# Antibody variants against a helix-and-strand surface of a Tol-Pal-associated thioesterase

The surface covered by the binder had two neighbouring parts: a helix bearing charged side chains and ending in a turn at a glycine, and the exposed face of the adjacent β-strands. It belonged to the Tol-Pal system-associated acyl-CoA thioesterase from Alphaproteobacteria, and the binder was an antibody Fv of 226 residues.

Target sequence: MTKIHQLPVRVYYEDTDAGGIVYHASYIRFAERGRTEMLRDAGFEHAQLFKEQGIAFAVVAMNINFRSPAKLDELLVVKTSISRLGGASMDMQQDIYRGGDLICEIKVTLVCIDNALKAVRLPQAVRDLFKSEV

Starting design: VH: QVQLVQSGAEVKKPGASVKVSCKAFGYPFTAFKLHWVRQAPGQGLEWVGWIDTYSGNTNYAQKFQGRVTMTRDTSISTAYMELSRLRSDDTAVYYCARQRPSTGDLPIWGQGTMVTVSS VL: DIQMTQSPSSVSASVGDRVTIACRASESIGSRLNWYQQRPGKAPQLLIYAASFLESGVPSRFSGSGSGTDFTLTINSLQPEDFATYYCQQVYTESTTFGGGTKLEIK

Backbone model:
């Protein structure tokens, strides 16, 4: 069974254009928060991984479909799941909902990198966690 | 795989202290706050406090301030709650629970430790 | 501090019934409310977090709604295993607060 992480996100003024509609780039930021909090809820923080293990994650590809607009003050949920786990990379499905309504679909590819920006193997603890979730 | 295992039941006299342990398995211990929640017989849930297992910082319910001390030993992935100057109304099951950082809820609970305070 | 009031304190119902349990906060807590189920002699189990999100493994007959001060837990088509005590919890403040509980009993 694929495990889905859920992050509630309230739409603020900073996320919208002048008309109170969520700007397209804001969905990318919501997705990033979803991935960050999925790691945190599993016990891993970006800053700590970098400090202690010298690794970070880079987004190398993203496909986005905008299904319906979201507006100021709406409560959204970012649903994140892992669709493929590679040696240094992973693919994630990130679907953003307002209630039962699908707002935005995102497919993202991440690569684990070192401080020289070279691809490196995912840490074993991270691999073990995500392997159980695929 | 992820679980919290608590120490066994305790019987204490009024005025004594009790120290309950909560050992964590299957996850990075210092990445999560642990809460302590108690339940007197036939009563509801009462929050006692939490400990940040990384820093050792604590936050106690006002009712317990000055009587409760929460600590942890990161080398054995174990948290502790010590309650002093025990009274008969401290008789309760004491639970530890792990917080989900993103939303603040408690998805993982220990089995509970019965503490009985009687003469 | 934020006080959480649950109603009713107990409810009797039959298998197959729909039951609604209410939780009211003394001040707005946004959506930072959780629901727990506790069977006799067992530790509490998380059902719902952030007012409306079902925890993994919780049956879909459970649902949560509300925001601000007024929240509900709904159980559709009660099953025998649902006879338990239910607690709400606010996590808006660092000093979290539980409701007094609602006991759901078989009629």
């Amino acid at each position: 069974m694929t495990k889905i992480h859920q992050l509630p996100v309230r739409v603020y003024y900073e996320d919208t254009d002048a008309g109170g509609i969520v700007y397209h780039a804001s969905y990318i930021r919501f997705a990033e928060r979803g991935r960050t909090e999925m790691l945190r809820d599993a016990g891993f923080e970006h800053a700590q991984l970098f400090k202690e293990q010298g690794i970070a994650f880079a987004v190398v590809a993203m496909n986005i479909n905008f299904r319906s607009p979201a507006k100021l003050d709406e409560l959204l949920v970012v649903k994140t799941s892992i669709s493929r786990l590679g040696g240094a990379s992973m693919d994630m499905q990130q679907d953003i909902y307002r209630g039962g309504d699908l707002i935005c679909e995102i497919k993202v590819t991440l690569v684990c990198i070192d401080n020289a920006l070279k691809a490196v193997r995912l840490p074993q603890a991270v691999r073990d966690l995500f392997k159980s979730e695929v | 795989q992820v679980q919290l295992v608590q120490s066994g039941a305790e019987v204490k006299k009024p005025g004594a202290s009790v120290k309950v342990s909560c050992k964590a398995f299957g996850y990075p211990f210092t990445a999560f706050k642990l809460h302590w929640v108690r339940q007197a017989p036939g009563q509801g849930l009462e929050w006692v406090g939490w400990i940040d297992t990384y820093s050792g910082n604590t936050n106690y319910a006002q009712k317990f301030q000055g009587r409760v001390t929460m600590t942890r030993d990161t080398s054995i992935s174990t948290a502790y709650m010590e309650l002093s100057r025990l009274r008969s109304d401290d008789t309760a099951v004491y639970y530890c629970a792990r917080q989900r950082p993103s939303t603040g809820d408690l998805p993982i609970w220990g089995q509970g430790t019965m503490v009985t305070v009687s003469s | 501090d934020i006080q959480m009031t649950q109603s009713p304190s107990s409810v009797s119902a039959s298998v197959g019934d729909r039951v609604t349990i209410a939780c009211r906060a003394s001040e707005s807590i946004g959506s930072r409310l959780n629901w727990y189920q506790q069977r006799p002699g067992k530790a509490p189990q998380l059902l719902i977090y952030a007012a409306s999100f079902l925890e993994s493994g919780v049956p879909s007959r459970f649902s949560g709604s509300g925001s601000g001060t007024d929240f509900t837990l709904t159980i559709n088509s009660l099953q025998p295993e649902d006879f338990a005590t239910y607690y709400c919890q606010q996590v808006y403040t660092e000093s979290t607060t539980f409701g007094g509980g609602t006991k759901l009993e078989i009629k």

The prefixes H: and L: mark the antibody's heavy and light chains, and residues without a prefix belong to the target. Numbering runs sequentially along each chain and follows no antibody scheme. All structures and outcomes were computed, so the rankings express the predicted quality of an interface and were never checked by experiment.

In the starting model, CDR-H1 lay over the end of the helix, around Gly43, while CDR-H3 ran along Glu37, Arg40 and Asp41 and reached across to Pro8. CDR-L2 rested on the strands. A script chose the mutations, and each design was made from, and compared with, the best design so far.

## H:Phe32Gln

The first design placed glutamine at H:Phe32, a CDR-H1 residue that lay against target Asp41, Ala42 and Gly43. It underperformed the starting design in silico by a wide margin. No reliable pose emerged, leaving the contacts of the glutamine unknown. A flexible, polar amide probably could not reproduce the close fit of the phenyl ring over the end of the helix.

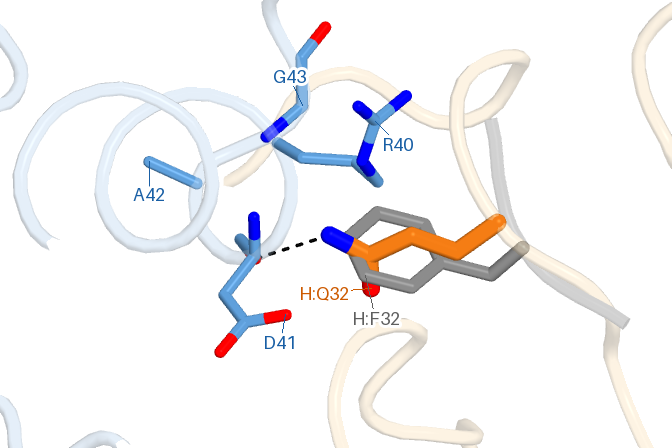
H:Phe32Gln beside target Arg40, Asp41, Ala42 and Gly43, with the old side chain in gray, the new one in orange and the target's residues in blue. Throughout, dashed lines are the polar contacts of just the one model drawn; some don't hold up in repeat predictions, and the text doesn't count them.

## H:Phe32Trp

The same phenylalanine, with its contacts from Asp41 to Gly43, was next exchanged for tryptophan. In silico, this design also greatly underperformed the start, and it could not be placed on the target with confidence. Aromatic character alone was evidently insufficient. Together with the glutamine result, this suggested a site suited to the size and shape of a phenyl ring, with little room for the larger indole.

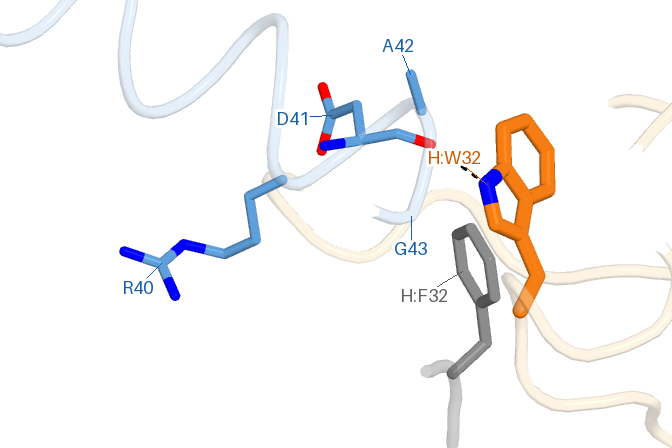
H:Phe32Trp shown with target residues Arg40 to Gly43.

## H:Ala31Ile

The adjacent H:Ala31, which rested on target Gly43, was mutated to isoleucine. The result heavily underperformed the starting design in silico, and alanine was retained. The model gave no dependable binding geometry. Because glycine has no side chain, a partner can approach its backbone closely, and a bulky, β-branched residue may have prevented that approach.

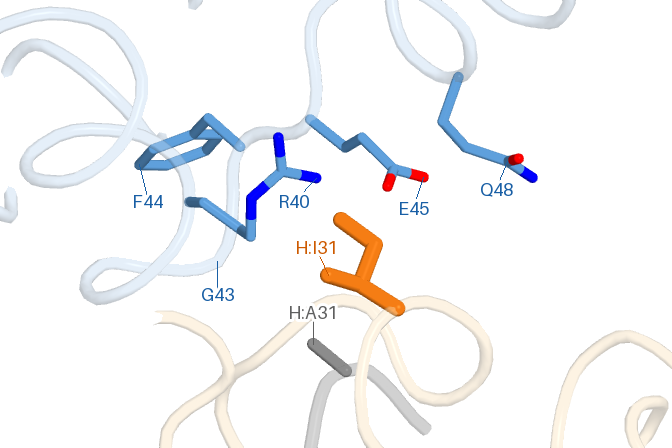
H:Ala31Ile among target Arg40, Gly43, Phe44, Glu45 and Gln48.

## H:Ser102Tyr

In CDR-H3, tyrosine replaced H:Ser102, which touched target Glu37 and hydrogen-bonded to Asp41 through both its backbone and its side chain. Against the starting design, the variant underperformed severely in silico, and its pose was uncertain. Tyrosine also carries a hydroxyl, but holds it at the far end of a rigid ring, where it was unlikely to reproduce the short reach from serine to the carboxylate.

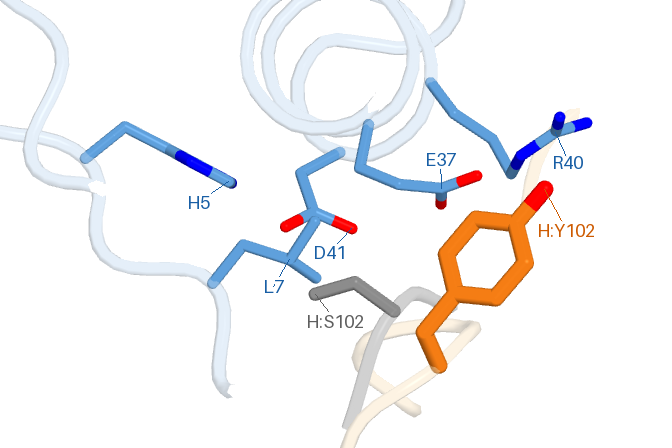
H:Ser102Tyr laid onto the earlier design's pose, near target His5, Leu7, Glu37, Arg40 and Asp41.

## L:Gly30Asp

Aspartate was introduced in CDR-L1 at L:Gly30, which had no persistent contact with the target. This design outperformed the start in silico by a large margin and became the best design so far. The new carboxylate formed a salt bridge with Arg10, on a target strand. The gain probably arose because a previously idle position now complemented a positive charge, giving the light chain an anchor away from the helix.

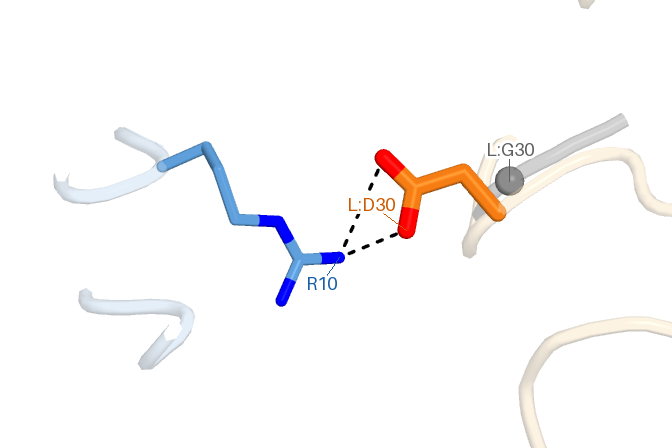
L:Gly30Asp shown with target Arg10.

## L:Leu54Thr

With L:Asp30 carried forward, threonine was substituted for L:Leu54, a CDR-L2 residue that only grazed target Gln6. The design performed about as well in silico as the best design so far, and the mutation was not kept. Threonine made the same marginal contact. Neither side chain engaged the target appreciably, which may explain why the change in size and polarity mattered so little.

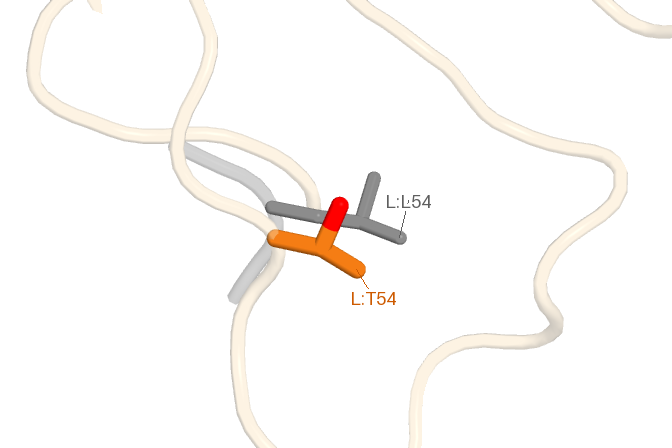
L:Leu54Thr, with no target residue near enough to be drawn.

## H:Ser102Arg

This design put arginine in place of H:Ser102, the residue lying against Glu37 and hydrogen-bonded to Asp41. It markedly underperformed the best design so far in silico and yielded no trustworthy pose. A positive charge might have seemed a good match for these acidic target residues, yet arginine fared as tyrosine had. The likeliest common cause was size, with both side chains too large to let the loop sit close to Asp41.

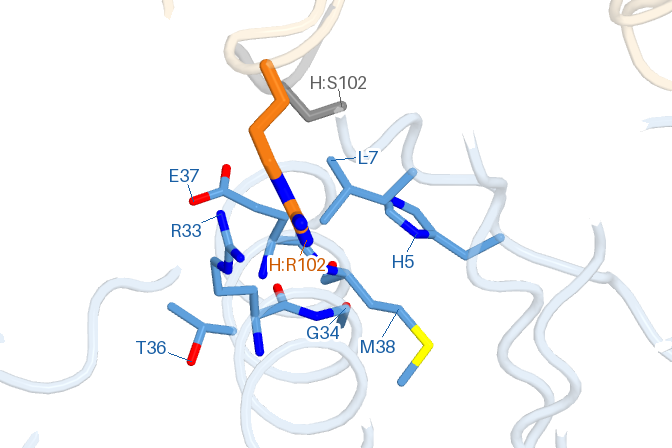
H:Ser102Arg superimposed on the earlier design's pose, with target residues including His5, Leu7, Arg33 and Glu37.

## H:Arg100Tyr

H:Arg100, which leaned against target Asp41 from CDR-H3, was changed to tyrosine. In silico the variant underperformed the best design so far by a long way. Its position on the target was unresolved, so contacts could not explain the loss. Although the arginine had shown no salt bridge, its flexibility and positive charge may have suited this acidic stretch better than a rigid, neutral ring.

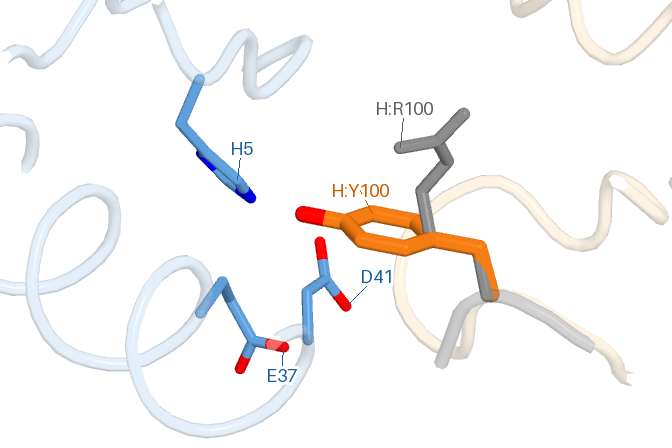
H:Arg100Tyr laid onto the earlier design's pose, beside target His5, Glu37 and Asp41.

## L:Asp30Trp

Tryptophan was then tried at L:Asp30, the salt-bridge partner of target Arg10. The design strongly underperformed the best design so far in silico, with no convincing arrangement of the complex. An indole can stack against a guanidinium group, but nothing indicated that it did so here. The mutation removed the negative charge and added considerable bulk, and either could have contributed.

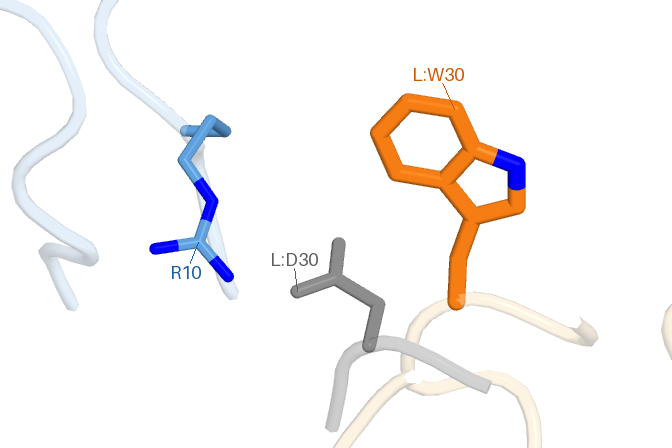
L:Asp30Trp shown with target Arg10.

## H:Pro101Tyr

Within CDR-H3, H:Pro101 sat against Arg40 and Asp41 of the target helix and was mutated to tyrosine. Relative to the best design so far, this variant greatly underperformed in silico, and no pose could be assigned with confidence. Proline restricts the backbone while offering a compact packing surface. Its replacement may have both loosened the loop and crowded the helix.

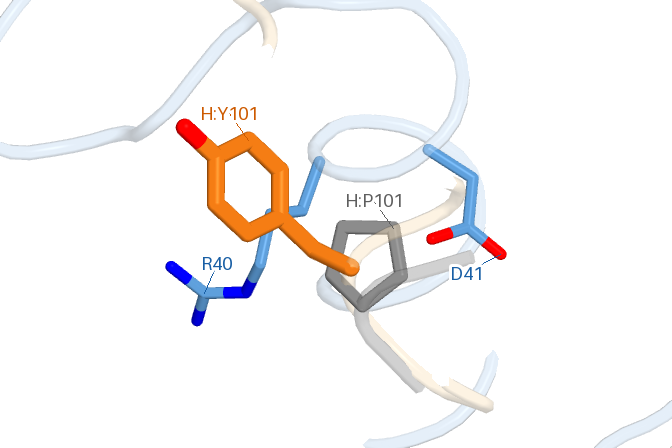
H:Pro101Tyr next to target Arg40 and Asp41.

## L:Asp30Arg

Another design exchanged L:Asp30, still paired with target Arg10, for arginine. It underperformed the best design so far in silico by a wide margin, and aspartate stayed. The complex was too uncertain for new contacts to be read, but reversing the charge would be expected to turn attraction to Arg10 into repulsion. The advantage of aspartate over glycine, tryptophan and arginine alike pointed to charge complementarity at this position.

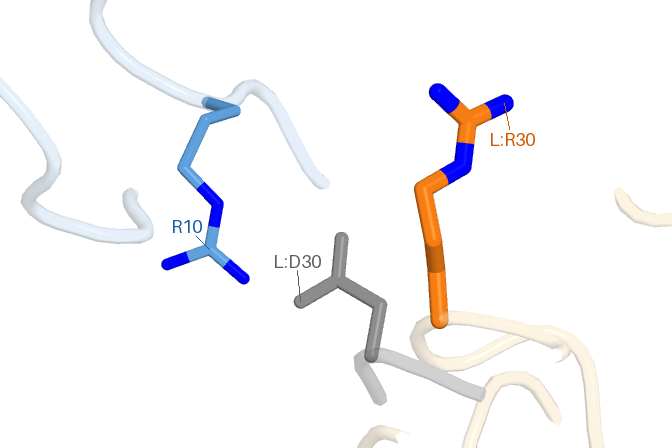
L:Asp30Arg shown with target Arg10.

## L:Phe53Leu

In CDR-L2, leucine replaced L:Phe53, whose ring covered Gln6, Pro8 and Val77 on the target strands. The design outperformed the best design so far in silico and took its place. Leucine kept the contacts with Gln6 and Val77, though not with Pro8 in this model, and the neighbouring L:Leu54 gained a backbone hydrogen bond to Gln6. A smaller hydrophobic side chain plausibly allowed the loop to settle nearer the strand while preserving nonpolar packing.

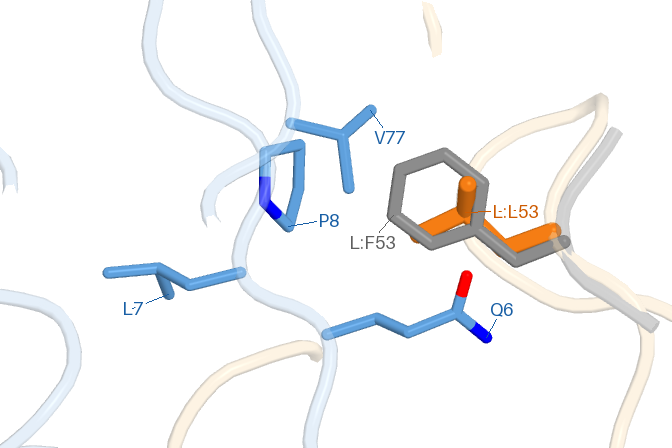
L:Phe53Leu with target Gln6, Leu7, Pro8 and Val77.

## L:Ser31Tyr

On the L:Gly30Asp + L:Phe53Leu background, tyrosine was introduced at L:Ser31, a CDR-L1 residue that had only brushed target Arg10 and Leu75. This variant outperformed its parent in silico, becoming the best design so far. The tyrosine packed against Pro8 and Leu75. Its ring probably spanned a gap that serine was too short to fill, covering a nonpolar patch on the strands.

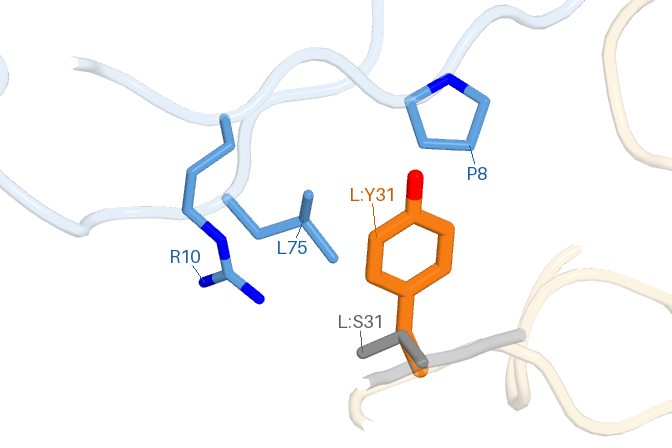
L:Ser31Tyr with target Pro8, Arg10 and Leu75.

## H:Tyr54Arg

H:Tyr54 in CDR-H2, which lacked any stable contact with the target, was changed to arginine. In silico the design was roughly level with the best design so far, and tyrosine was retained. The arginine did form a salt bridge with target Glu45, so the contacts alone did not account for the outcome. At the rim of the site, the attraction may have been offset by the cost of desolvating and ordering a long side chain.

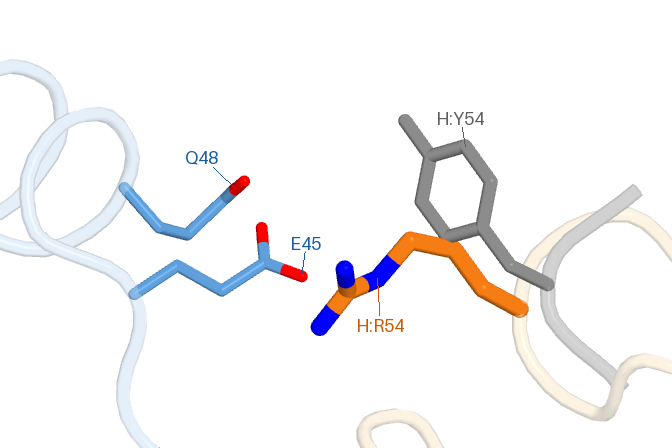
H:Tyr54Arg with target Glu45 and Gln48.

## H:Ala31Ser

Serine was substituted for H:Ala31, the CDR-H1 residue resting on target Gly43. The design neither outperformed nor underperformed the best design so far to any clear degree in silico, and it was not carried forward. Serine preserved the packing and added a hydrogen bond to the Gly43 backbone, perhaps merely in exchange for bonds to water. Set beside the isoleucine result, this suggested that small size mattered more here than polarity.

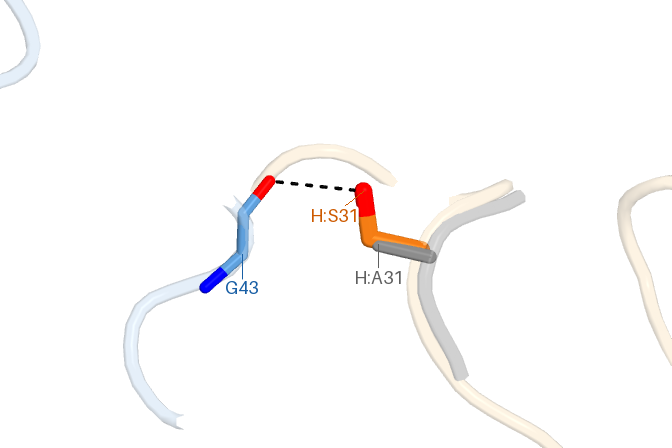
H:Ala31Ser shown with target Gly43.

## Sequence and modelled complex

The best design overall was L:Gly30Asp + L:Ser31Tyr + L:Phe53Leu, which far outperformed the starting design in silico and had a confidently predicted interface.

Final design: VH: QVQLVQSGAEVKKPGASVKVSCKAFGYPFTAFKLHWVRQAPGQGLEWVGWIDTYSGNTNYAQKFQGRVTMTRDTSISTAYMELSRLRSDDTAVYYCARQRPSTGDLPIWGQGTMVTVSS VL: DIQMTQSPSSVSASVGDRVTIACRASESIDYRLNWYQQRPGKAPQLLIYAASLLESGVPSRFSGSGSGTDFTLTINSLQPEDFATYYCQQVYTESTTFGGGTKLEIK

The heavy chain, unchanged in sequence, still covered the helix, although H:Phe32 no longer contacted Ala42. In this model L:Leu53 touched Pro8 as well as Gln6 and Val77. Target Gln6 was hydrogen-bonded both to L:Leu54 and to the framework residue L:Tyr49.

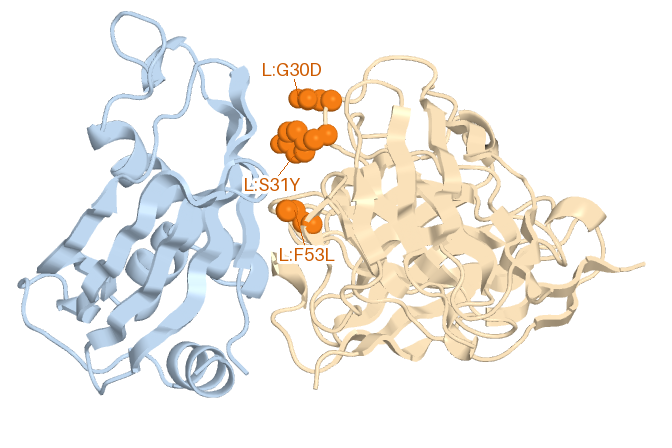
The whole final complex, with the target in pale blue, the binder in pale orange and the side chains that differ from the start as orange spheres.

## What the predictions favored at this surface

Along the target helix, the predictions favored a close fit around Asp41 and Gly43. This meant a phenyl ring at H:32, a small residue such as alanine or serine at H:31, arginine at H:100, proline at H:101 and a compact, hydrogen-bonding serine at H:102, although few alternatives were sampled at each. H:Pro28 and H:Thr103 also touched the target but were never varied.

On the strands, they favored a negative charge at L:30 opposite Arg10, a tyrosine ring at L:31 over Pro8 and Leu75, and leucine over phenylalanine at L:53, with the adjacent backbone bonding to Gln6. They argued against added bulk at H:31, H:32, H:101 and H:102, glutamine at H:32, tyrosine at H:100, and a large aromatic or positive residue at L:30. Extra polar contacts to Glu45 or the Gly43 backbone brought no predicted benefit.